The target is dTDP-4-dehydrorhamnose 3,5-epimerase from Chloroflexota.

Target sequence: MMGQQPGELESLIEIGKSFAQTYQPVLDFAGWKVAMLRYFDVVAPEHFHRVERHWNTNEVFILTAGEAYLIVLAGDTRPHLPFFALPMELNVAYNVKQSVWHHVLMSPDAHIVLFERSETGPQSTDYAPLPDELIAQIRAQIRL

Starting binder sequence: MSSSSLSSAVMDDEAFEKLLKEFSPEQQAKIKEIREKVLALAKELGKPTANDKDLLMYMINRFVGPPKKQ

In silico complex, binder last:
């Protein structure tokens, strides 16, 4: 069968997959990176202490298994109130706009598909810690 | 907490230099910038977090990718 020739298939599609317990890029095309995100220390609620933002890209999150919360905060120079701890629904696309302070918290069995610009790097990314009181307030809304 | 104490908590200088040698010069510049961001975060928090090394390696994987060459 002509459809059984492996070299022909690879010229027609790219297949990206990952089962790694981390952020793992799996496809990169047309200036966009597709990544698989699974549970590890960075997304664990007990290690939540900072948020991030990216000046050069939106970031799309799609929850495909388990439970997760998307945390967003206001703030121009530094993150500040108000905050939102959004419980993610399965198979819904959440598009975090460029420059928005955010972080994602996941259950151990959660899977997220993620999209962002391929050139995103430290030069276009800011990190900021949150005060312990604010961390506690946000975590009080998290059921993970 | 001193800068050298925070730097050691993230990844000691010898381990970091060994890691850098796996990457191209262009990649090394990004990795040094990443380390500075992790150190700046720890300084602002007033202590390293338990997972600062994991944060460093995650950022390298995300923003730099695998070593280019040998």
């Amino acid at each position: 069968m002509m459809g059984q020739q492996p070299g022909e298939l690879e010229s027609l599609i790219e297949i990206g997959k990952s089962f790694a317990q981390t952020y793992q890029p799996v496809l990169d095309f047309a200036g966009w990176k597709v990544a698989m995100l699974r549970y590890f220390d960075v997304v664990a609620p007990e290690h939540f202490h900072r948020v991030e933002r990216h000046w050069n890209t939106n970031e799309v999150f799609i929850l495909t298994a388990g439970e997760a919360y998307l945390i967003v905060l206001a703030g121009d120079t530094r993150p500040h109130l108000p905050f939102f701890a959004l419980p993610m629904e399965l198979n819904v696309a959440y598009n975090v706009k460029q420059s928005v302070w955010h972080h994602v918290l996941m259950s151990p069995d959660a899977h997220i598909v993620l999209f962002e610009r391929s050139e995103t790097g430290p030069q276009s990314t800011d990190y900021a810690p949150l005060p312990d009181e604010l961390i506690a307030q946000i975590r009080a809304q998290i059921r993970l | 907490m001193s800068s050298s104490s925070l730097s050691s908590a993230v990844m000691d200088d010898e381990a970091f230099e060994k890691l850098l040698k796996e990457f191209s010069p262009e990649q090394q510049a990004k990795i040094k910038e990443i380390r500075e961001k992790v150190l700046a975060l720890a300084k602002e928090l007033g202590k390293p977090t338990a997972n600062d090394k994991d944060l460093l390696m995650y950022m390298i994987n995300r923003f730099v990718g695998p070593p280019k060459k040998q």

All structures and binding effects described here are computed predictions, not laboratory measurements.

The first variant combines p.Asn51Asp and p.Phe63His. The binder's loop residue Asn51 rests against target His47, while Phe63, in helix 4, lies on target Thr120, Gly121, Pro122 and Thr125. Put simply, the pair makes the binder stick more tightly in the prediction, and this becomes the baseline. Asp51 forms a salt bridge with target Arg50, and His63 hydrogen-bonds to target Thr120, Tyr127 and the Gly121 backbone. Either change could explain the gain.

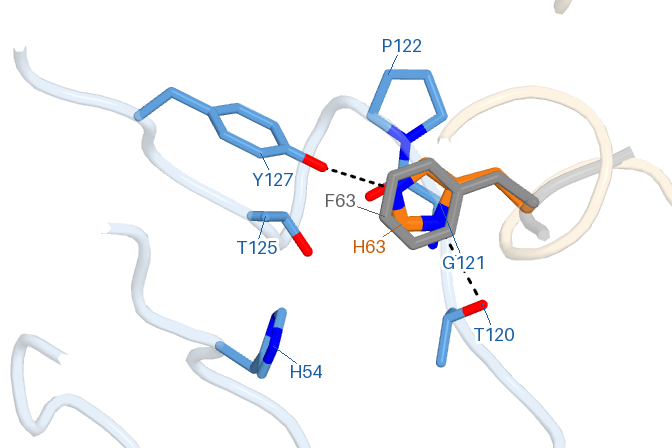
The p.Phe63His site near target Thr120, Gly121 and Tyr127, with the old side chain gray, the new one orange and target residues blue. The close-ups each come from a single predicted structure, whose polar contacts are dashed; the text counts only contacts that most of the models share.

Next come p.Glu33Tyr in helix 3 and p.Leu55Gln in helix 4. Glu33 lies against target Pro122 and hydrogen-bonds to target Gln123; Leu55 touches target Arg50. Swapping these in leaves a weaker predicted binder, so the baseline stays. Tyr33 keeps the packing without the hydrogen bond, while Gln55 trades packing for a hydrogen bond to target Arg50, perhaps a poor exchange.

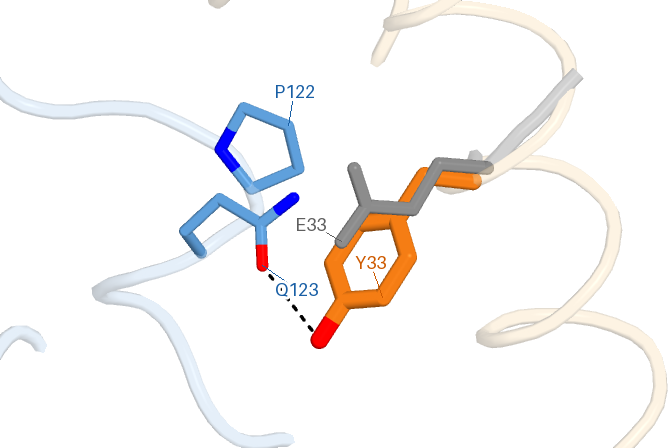
The p.Glu33Tyr site beside target Pro122 and Gln123.

Substitutions p.Asn61Tyr and p.His63Gln replace Asn61, which hydrogen-bonds to the backbone of target Tyr23, and His63, which bonds to the target's Thr120 region. The resulting binder is predicted to be far looser than the baseline and is dropped. The model cannot place it reliably, so any explanation is tentative, but tyrosine may be too bulky to approach the backbone as asparagine does.

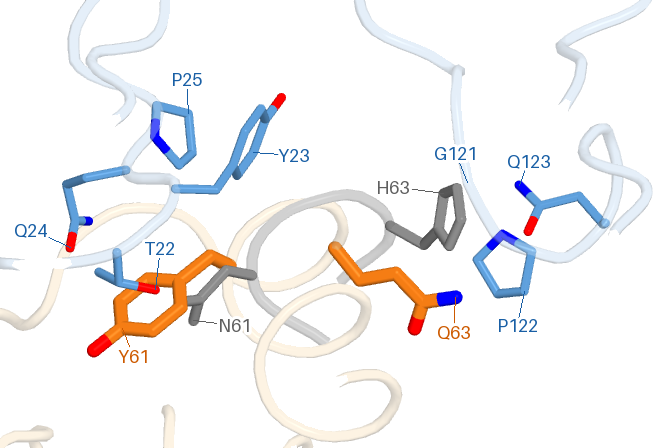
The p.His63Gln and p.Asn61Tyr sites with target Tyr23, Gly121 and Pro122.

With p.Asp51Gln and p.Tyr58Ile, the binder exchanges the partner of target Arg50 and a helix 4 ring that meets target Tyr23, Phe40 and Glu52. If these go ahead, the baseline remains by far the better predicted binder. No dependable pose emerges. Glutamine lacks the charge for a salt bridge, and isoleucine has neither an aromatic face nor a hydroxyl, so both could contribute.

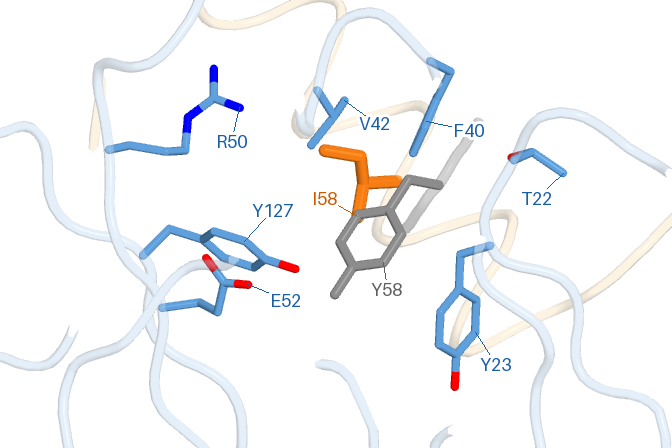
The p.Tyr58Ile site among target Tyr23, Phe40 and Glu52.

The substitutions p.Lys30Phe and p.Leu55Tyr alter Lys30, which in helix 3 only grazes target Pro122, and Leu55, which leans on target Arg50. Together they make the modelled binder hold more tightly, and both are kept. Phe30 settles against target Pro122. Tyr55 spans target Val42, Arg50 and Tyr127 and hydrogen-bonds to target Glu52, suggesting that a large ring with a polar tip suits this mixed surface.

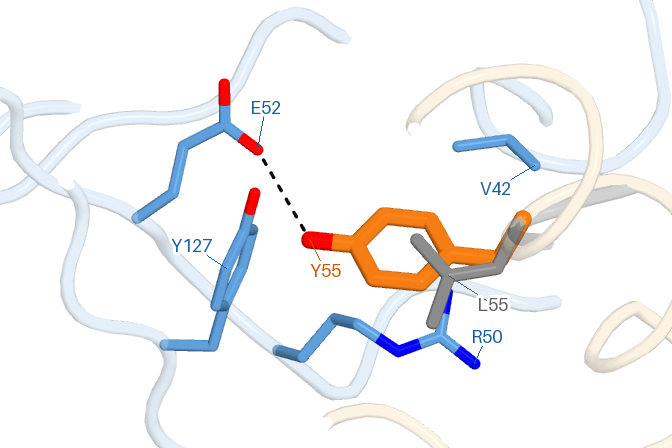
The p.Leu55Tyr site with target Val42, Arg50, Glu52 and Tyr127.

In helix 3, p.Leu41Ser and p.Glu44Tyr replace Leu41, which covers target Tyr127 and Ala128, and Glu44, which pairs with target Arg78 and touches Pro129. The swap leaves a much weaker predicted binder and is discarded. Its placement is uncertain, but losing both a hydrophobic contact and a salt bridge plausibly loosens this helix from the target.

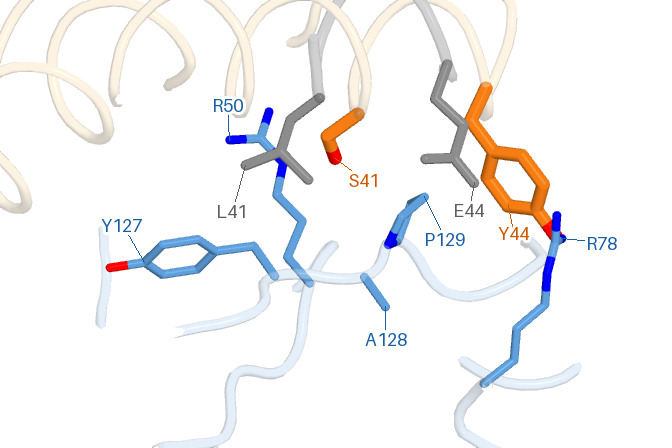
The p.Leu41Ser and p.Glu44Tyr sites near target Arg78, Tyr127 and Pro129.

The next variant carries p.Thr49Lys and p.Arg62Lys. Loop residue Thr49 hydrogen-bonds to target His49 and Arg50. Arg62, in helix 4, forms salt bridges with target Glu52, Glu59 and Glu116 and a hydrogen bond with target His54. This binder is predicted to be tighter than the baseline and replaces it. Lys62 preserves the salt bridges, while Lys49 simply rests on target His49. Both positions lose hydrogen bonds, so the contacts do not explain the improvement.

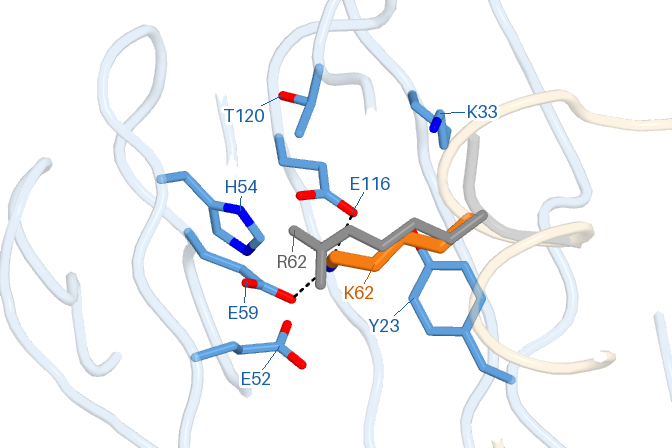
The p.Arg62Lys site with target Glu52, His54, Glu59 and Glu116.

Both lysines change again in p.Lys49Met and p.Lys62Glu, one lying on target His49 and the other among the target's glutamates. With these in place, the baseline is still expected to bind better and is retained. Met49 makes the same contact as lysine. Glu62 hydrogen-bonds to target His54 but brings negative charge close to target Glu59 and Glu116, and that repulsion is the likelier cause.

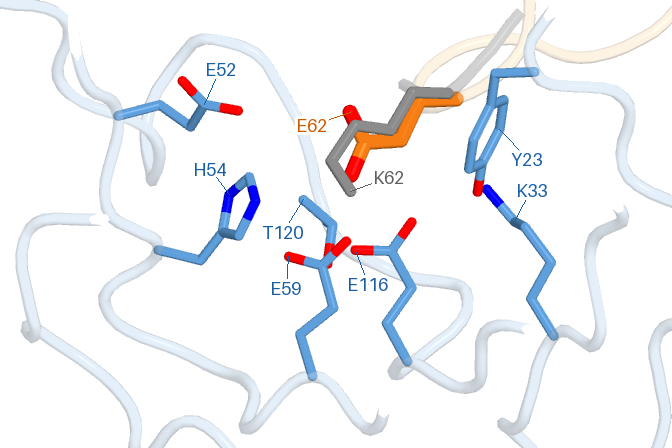
The p.Lys62Glu site with target His54, Glu59 and Glu116.

Helix 3 then receives p.Phe30Lys, p.Glu33Leu and p.Ala42Tyr. Phe30 and Glu33 both touch target Pro122, Glu33 also bonds to target Gln123, and Ala42 has no lasting target contact. The combination makes the binder stick less tightly in the model and is set aside. Lys30 scarcely reaches the proline, Leu33 packs without the hydrogen bond, and Tyr42 finds no steady partner. Their effects cannot be separated here.

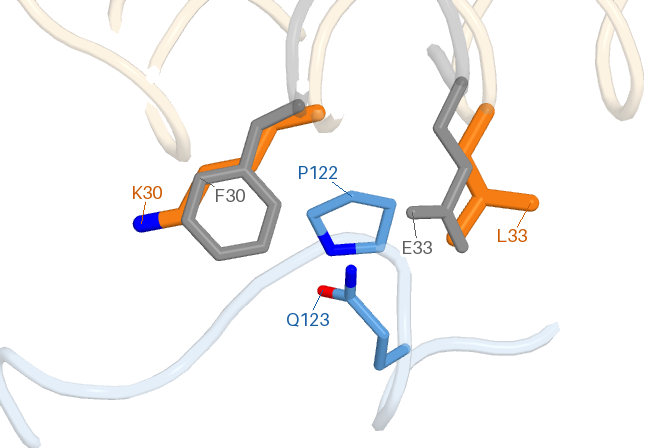
The p.Glu33Leu and p.Phe30Lys sites beside target Pro122 and Gln123.

Substitutions p.Asp51Asn and p.Tyr55Leu restore two starting residues around target Arg50, where Asp51 forms its salt bridge and Tyr55 also covers target Val42 and Tyr127. Swapping them in leaves a far weaker predicted binder, and the baseline stands. Asn51 hydrogen-bonds to target Arg50 and the backbones of Asp41 and His47, while Leu55 reaches only Arg50. Neutral hydrogen bonds apparently cannot offset the combined loss of charge and ring.

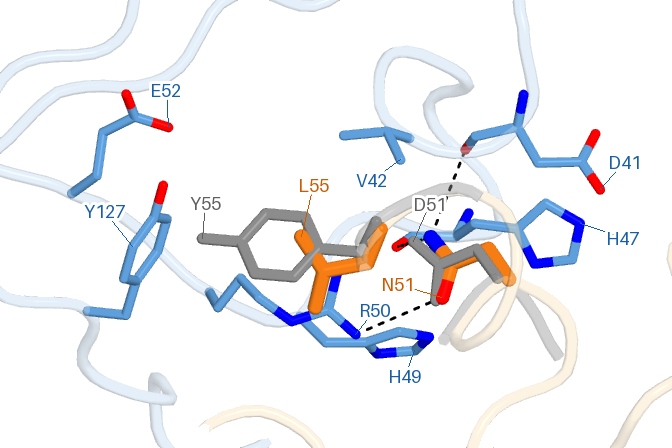
The p.Asp51Asn and p.Tyr55Leu sites around target Val42, His47 and Arg50.

With p.Glu44Arg and p.Tyr55Arg, arginines replace the partner of target Arg78 and the ring lying on target Arg50. The binder is predicted to be much looser than the baseline and is not kept. Although no reliable pose is obtained, each substitution would put positive charge near a target arginine, making repulsion a reasonable inference.

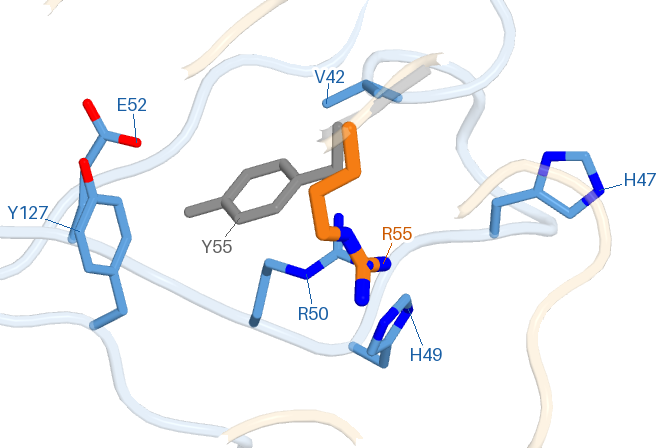
The p.Tyr55Arg variant overlaid on the baseline's pose, near target Arg50, Glu52 and Tyr127.

Another variant joins p.Phe30Met, p.Glu44Gln and p.Asp51Leu. Phe30 lies on target Pro122, and the two acids pair with target Arg78 and Arg50, respectively. If all three go ahead, the baseline keeps a wide lead in predicted binding, so it stays. Met30 still touches target Pro122, but Gln44 retains only target Pro129 and Leu51 only target His47. The loss of both salt bridges probably dominates.

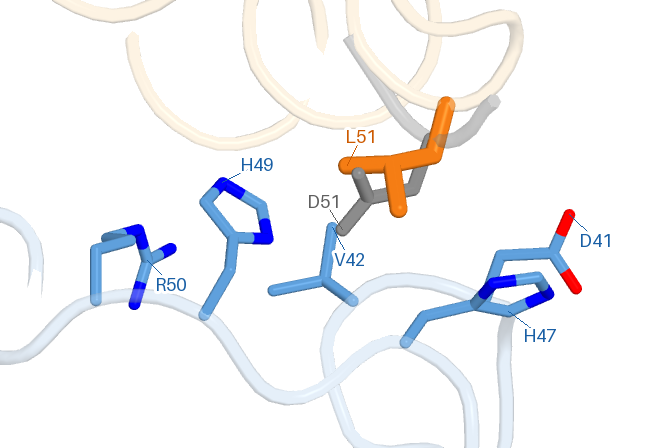
The p.Asp51Leu site near target Asp41, His47 and Arg50.

Next are p.Glu33Leu, p.Leu56Phe and p.Met59Gln. Glu33 meets target Pro122 and Gln123; in helix 4, Leu56 has no steady target contact and Met59 touches target Tyr127. Put simply, the trio tightens predicted binding, and it becomes the baseline. Leu33 keeps the packing, Phe56 still lacks a stable partner, and Gln59 adds hydrogen bonds to target Glu52 and Tyr127. Those bonds offer a plausible explanation, though no variant isolates Gln59.

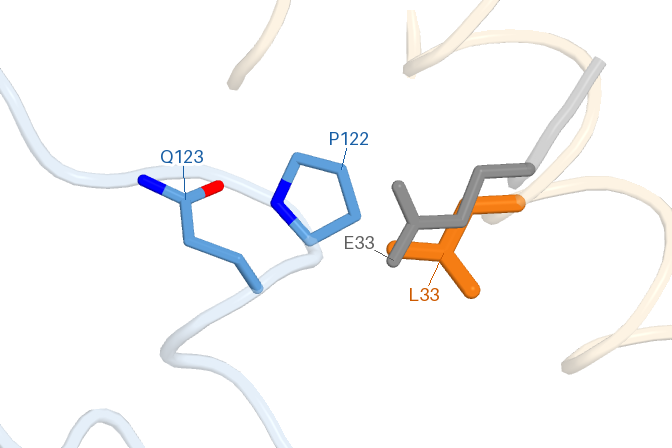
The p.Glu33Leu site against target Pro122 and Gln123.

The set p.Leu33Lys, p.Asp51Tyr and p.Asp54Gln follows. Leu33 covers target Pro122 and Gln123, Asp51 pairs with target Arg50, and Asp54, in helix 4, touches target Phe40 close to the like-charged Asp41. Introducing these leaves a much weaker predicted binder, which is rejected. The binder's Lys33 reaches only target Pro122, Tyr51 hydrogen-bonds to target His47, and Gln54 to target Asp41. Any relief from repulsion seems outweighed, perhaps by the missing salt bridge.

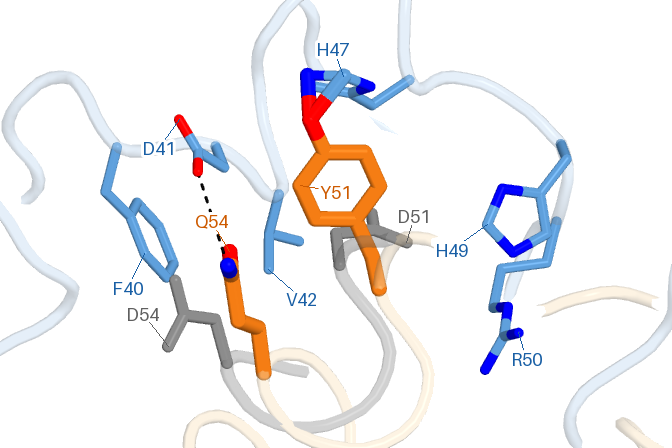
The p.Asp51Tyr and p.Asp54Gln sites with target Asp41, His47 and Arg50.

Subtler chemistry distinguishes p.Asp51Asn and p.Asp54Glu, which alter the same aspartates beside target Arg50 and Asp41. This binder is predicted to be far looser than the baseline, which remains in place. Glu54 has the same neighbors as before, while Asn51 offers target Arg50 only a hydrogen bond. This again points to the charge at binder position 51, although the longer Glu54 may contribute.

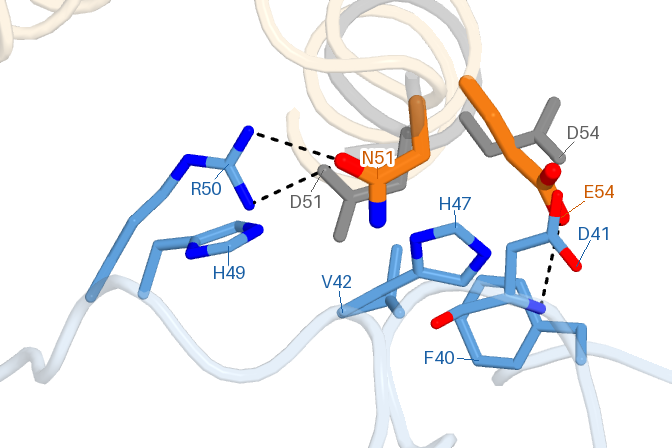
The p.Asp51Asn and p.Asp54Glu sites with target Phe40, Asp41 and Arg50.

Substitutions p.Leu45Tyr and p.Lys62Asn change Leu45, which touches target Pro129 from helix 3, and Lys62, which engages the target's glutamates. If they are made, the baseline is expected to remain much the better binder, so neither is kept. The complex has no trustworthy pose. Short, neutral asparagine cannot reproduce the salt bridges, and Tyr45 might also crowd the proline.

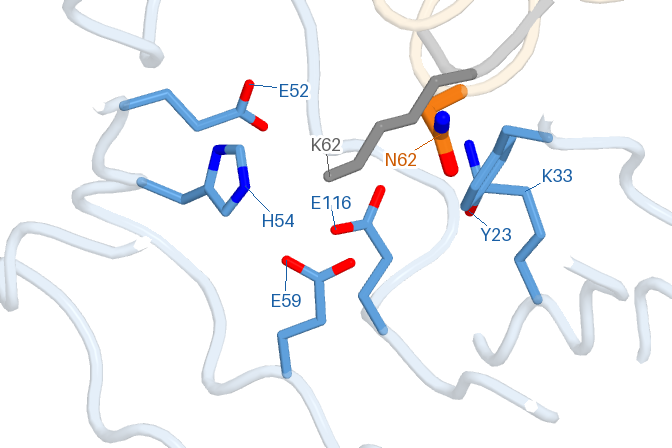
The p.Lys62Asn variant overlaid on the baseline's pose, near target Glu52, Glu59 and Glu116.

In p.Gln59Arg and p.Lys62Tyr, the binder replaces the glutamine bonded to target Glu52 and Tyr127 and the lysine in the acidic cluster. The pair makes it stick far less tightly in the prediction and is discarded. No convincing pose is found. A positive charge one helical turn away apparently cannot stand in for Lys62, or the larger side chains do not fit.

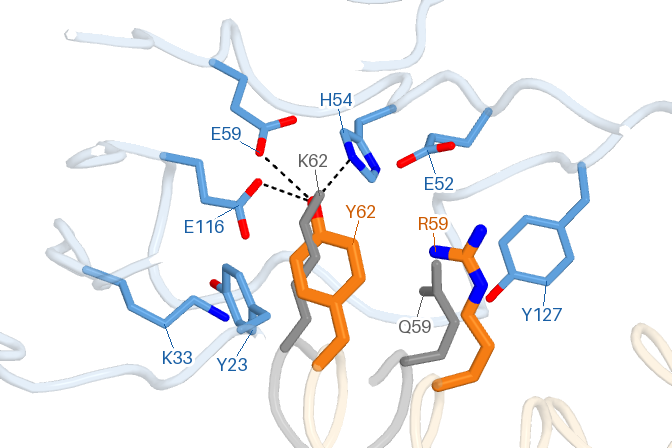
The p.Lys62Tyr and p.Gln59Arg sites among target Glu52, Glu59, Glu116 and Tyr127.

A further variant pairs p.Phe30Lys with p.His63Leu. Phe30 covers target Pro122 and Gln123, while His63 now hydrogen-bonds to target Glu116 and touches Thr120, Gly121 and Thr125. Swapping these in leaves a stronger predicted binder, the new baseline. Lys30 keeps only target Pro122. Leu63 gives up the hydrogen bond but adds Pro122 to its packing, so a snug nonpolar fit may serve this target loop better. Evidently, binder position 30 does not require a ring.

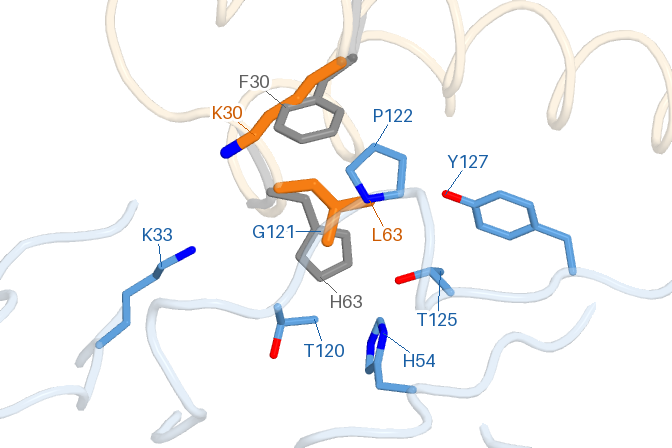
The p.His63Leu and p.Phe30Lys sites along target Thr120, Gly121, Pro122 and Thr125.

Substitutions p.Leu33Glu and p.Lys49Val alter the leucine on target Pro122 and Gln123 and the lysine on target His49. The resulting binder is predicted to be looser than the baseline and is dropped. Both new residues keep the same partners, so the local contacts say little about the decline. Elsewhere, Tyr58 loses its hydrogen bond to target Glu52, and Asp54 its contact with target Phe40.

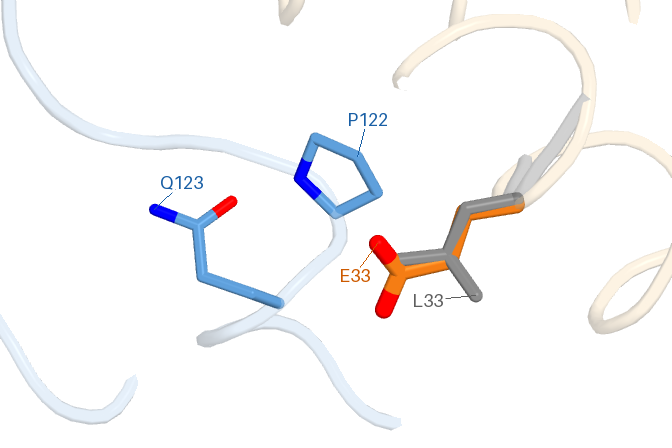
The p.Leu33Glu site beside target Pro122 and Gln123.

The best design overall carries p.Glu33Leu, p.Thr49Lys, p.Asn51Asp, p.Leu55Tyr, p.Leu56Phe, p.Met59Gln, p.Arg62Lys and p.Phe63Leu. It is predicted to bind far better than the starting design, with a confidently modelled interface.

Final binder sequence: MSSSSLSSAVMDDEAFEKLLKEFSPEQQAKIKLIREKVLALAKELGKPKADDKDYFMYQINKLVGPPKKQ

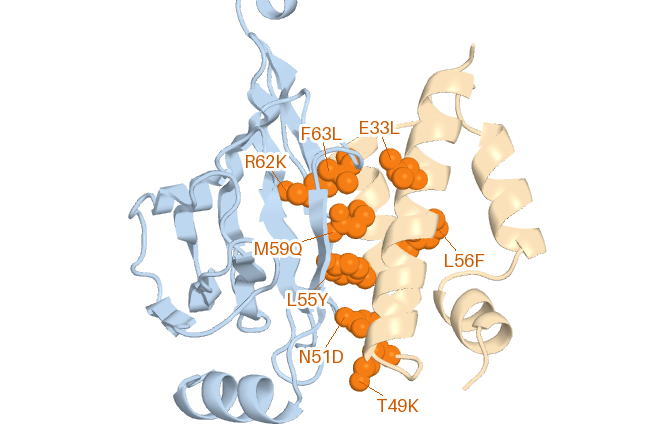
The final complex, with the target pale blue, the binder pale orange and the side chains that differ from the start as orange spheres.

For this target, the predictions favor complementary charges: aspartate at binder position 51 for target Arg50, glutamate at 44 for target Arg78, and lysine at 62 for the acidic cluster around target Glu59 and Glu116. Between them, they favor tyrosines at binder positions 55 and 58 and glutamine at 59, which combine packing with hydrogen bonds to target Glu52. Leucines suit binder positions 33 and 63, near target Pro122, and 41 and 45, near target Pro129. Because substitutions always come in groups, each preference is an inference. The predictions argue most consistently against removing the charge at binder positions 44, 51 or 62, placing like charges against their target partners, or giving up the rings at 55 and 58.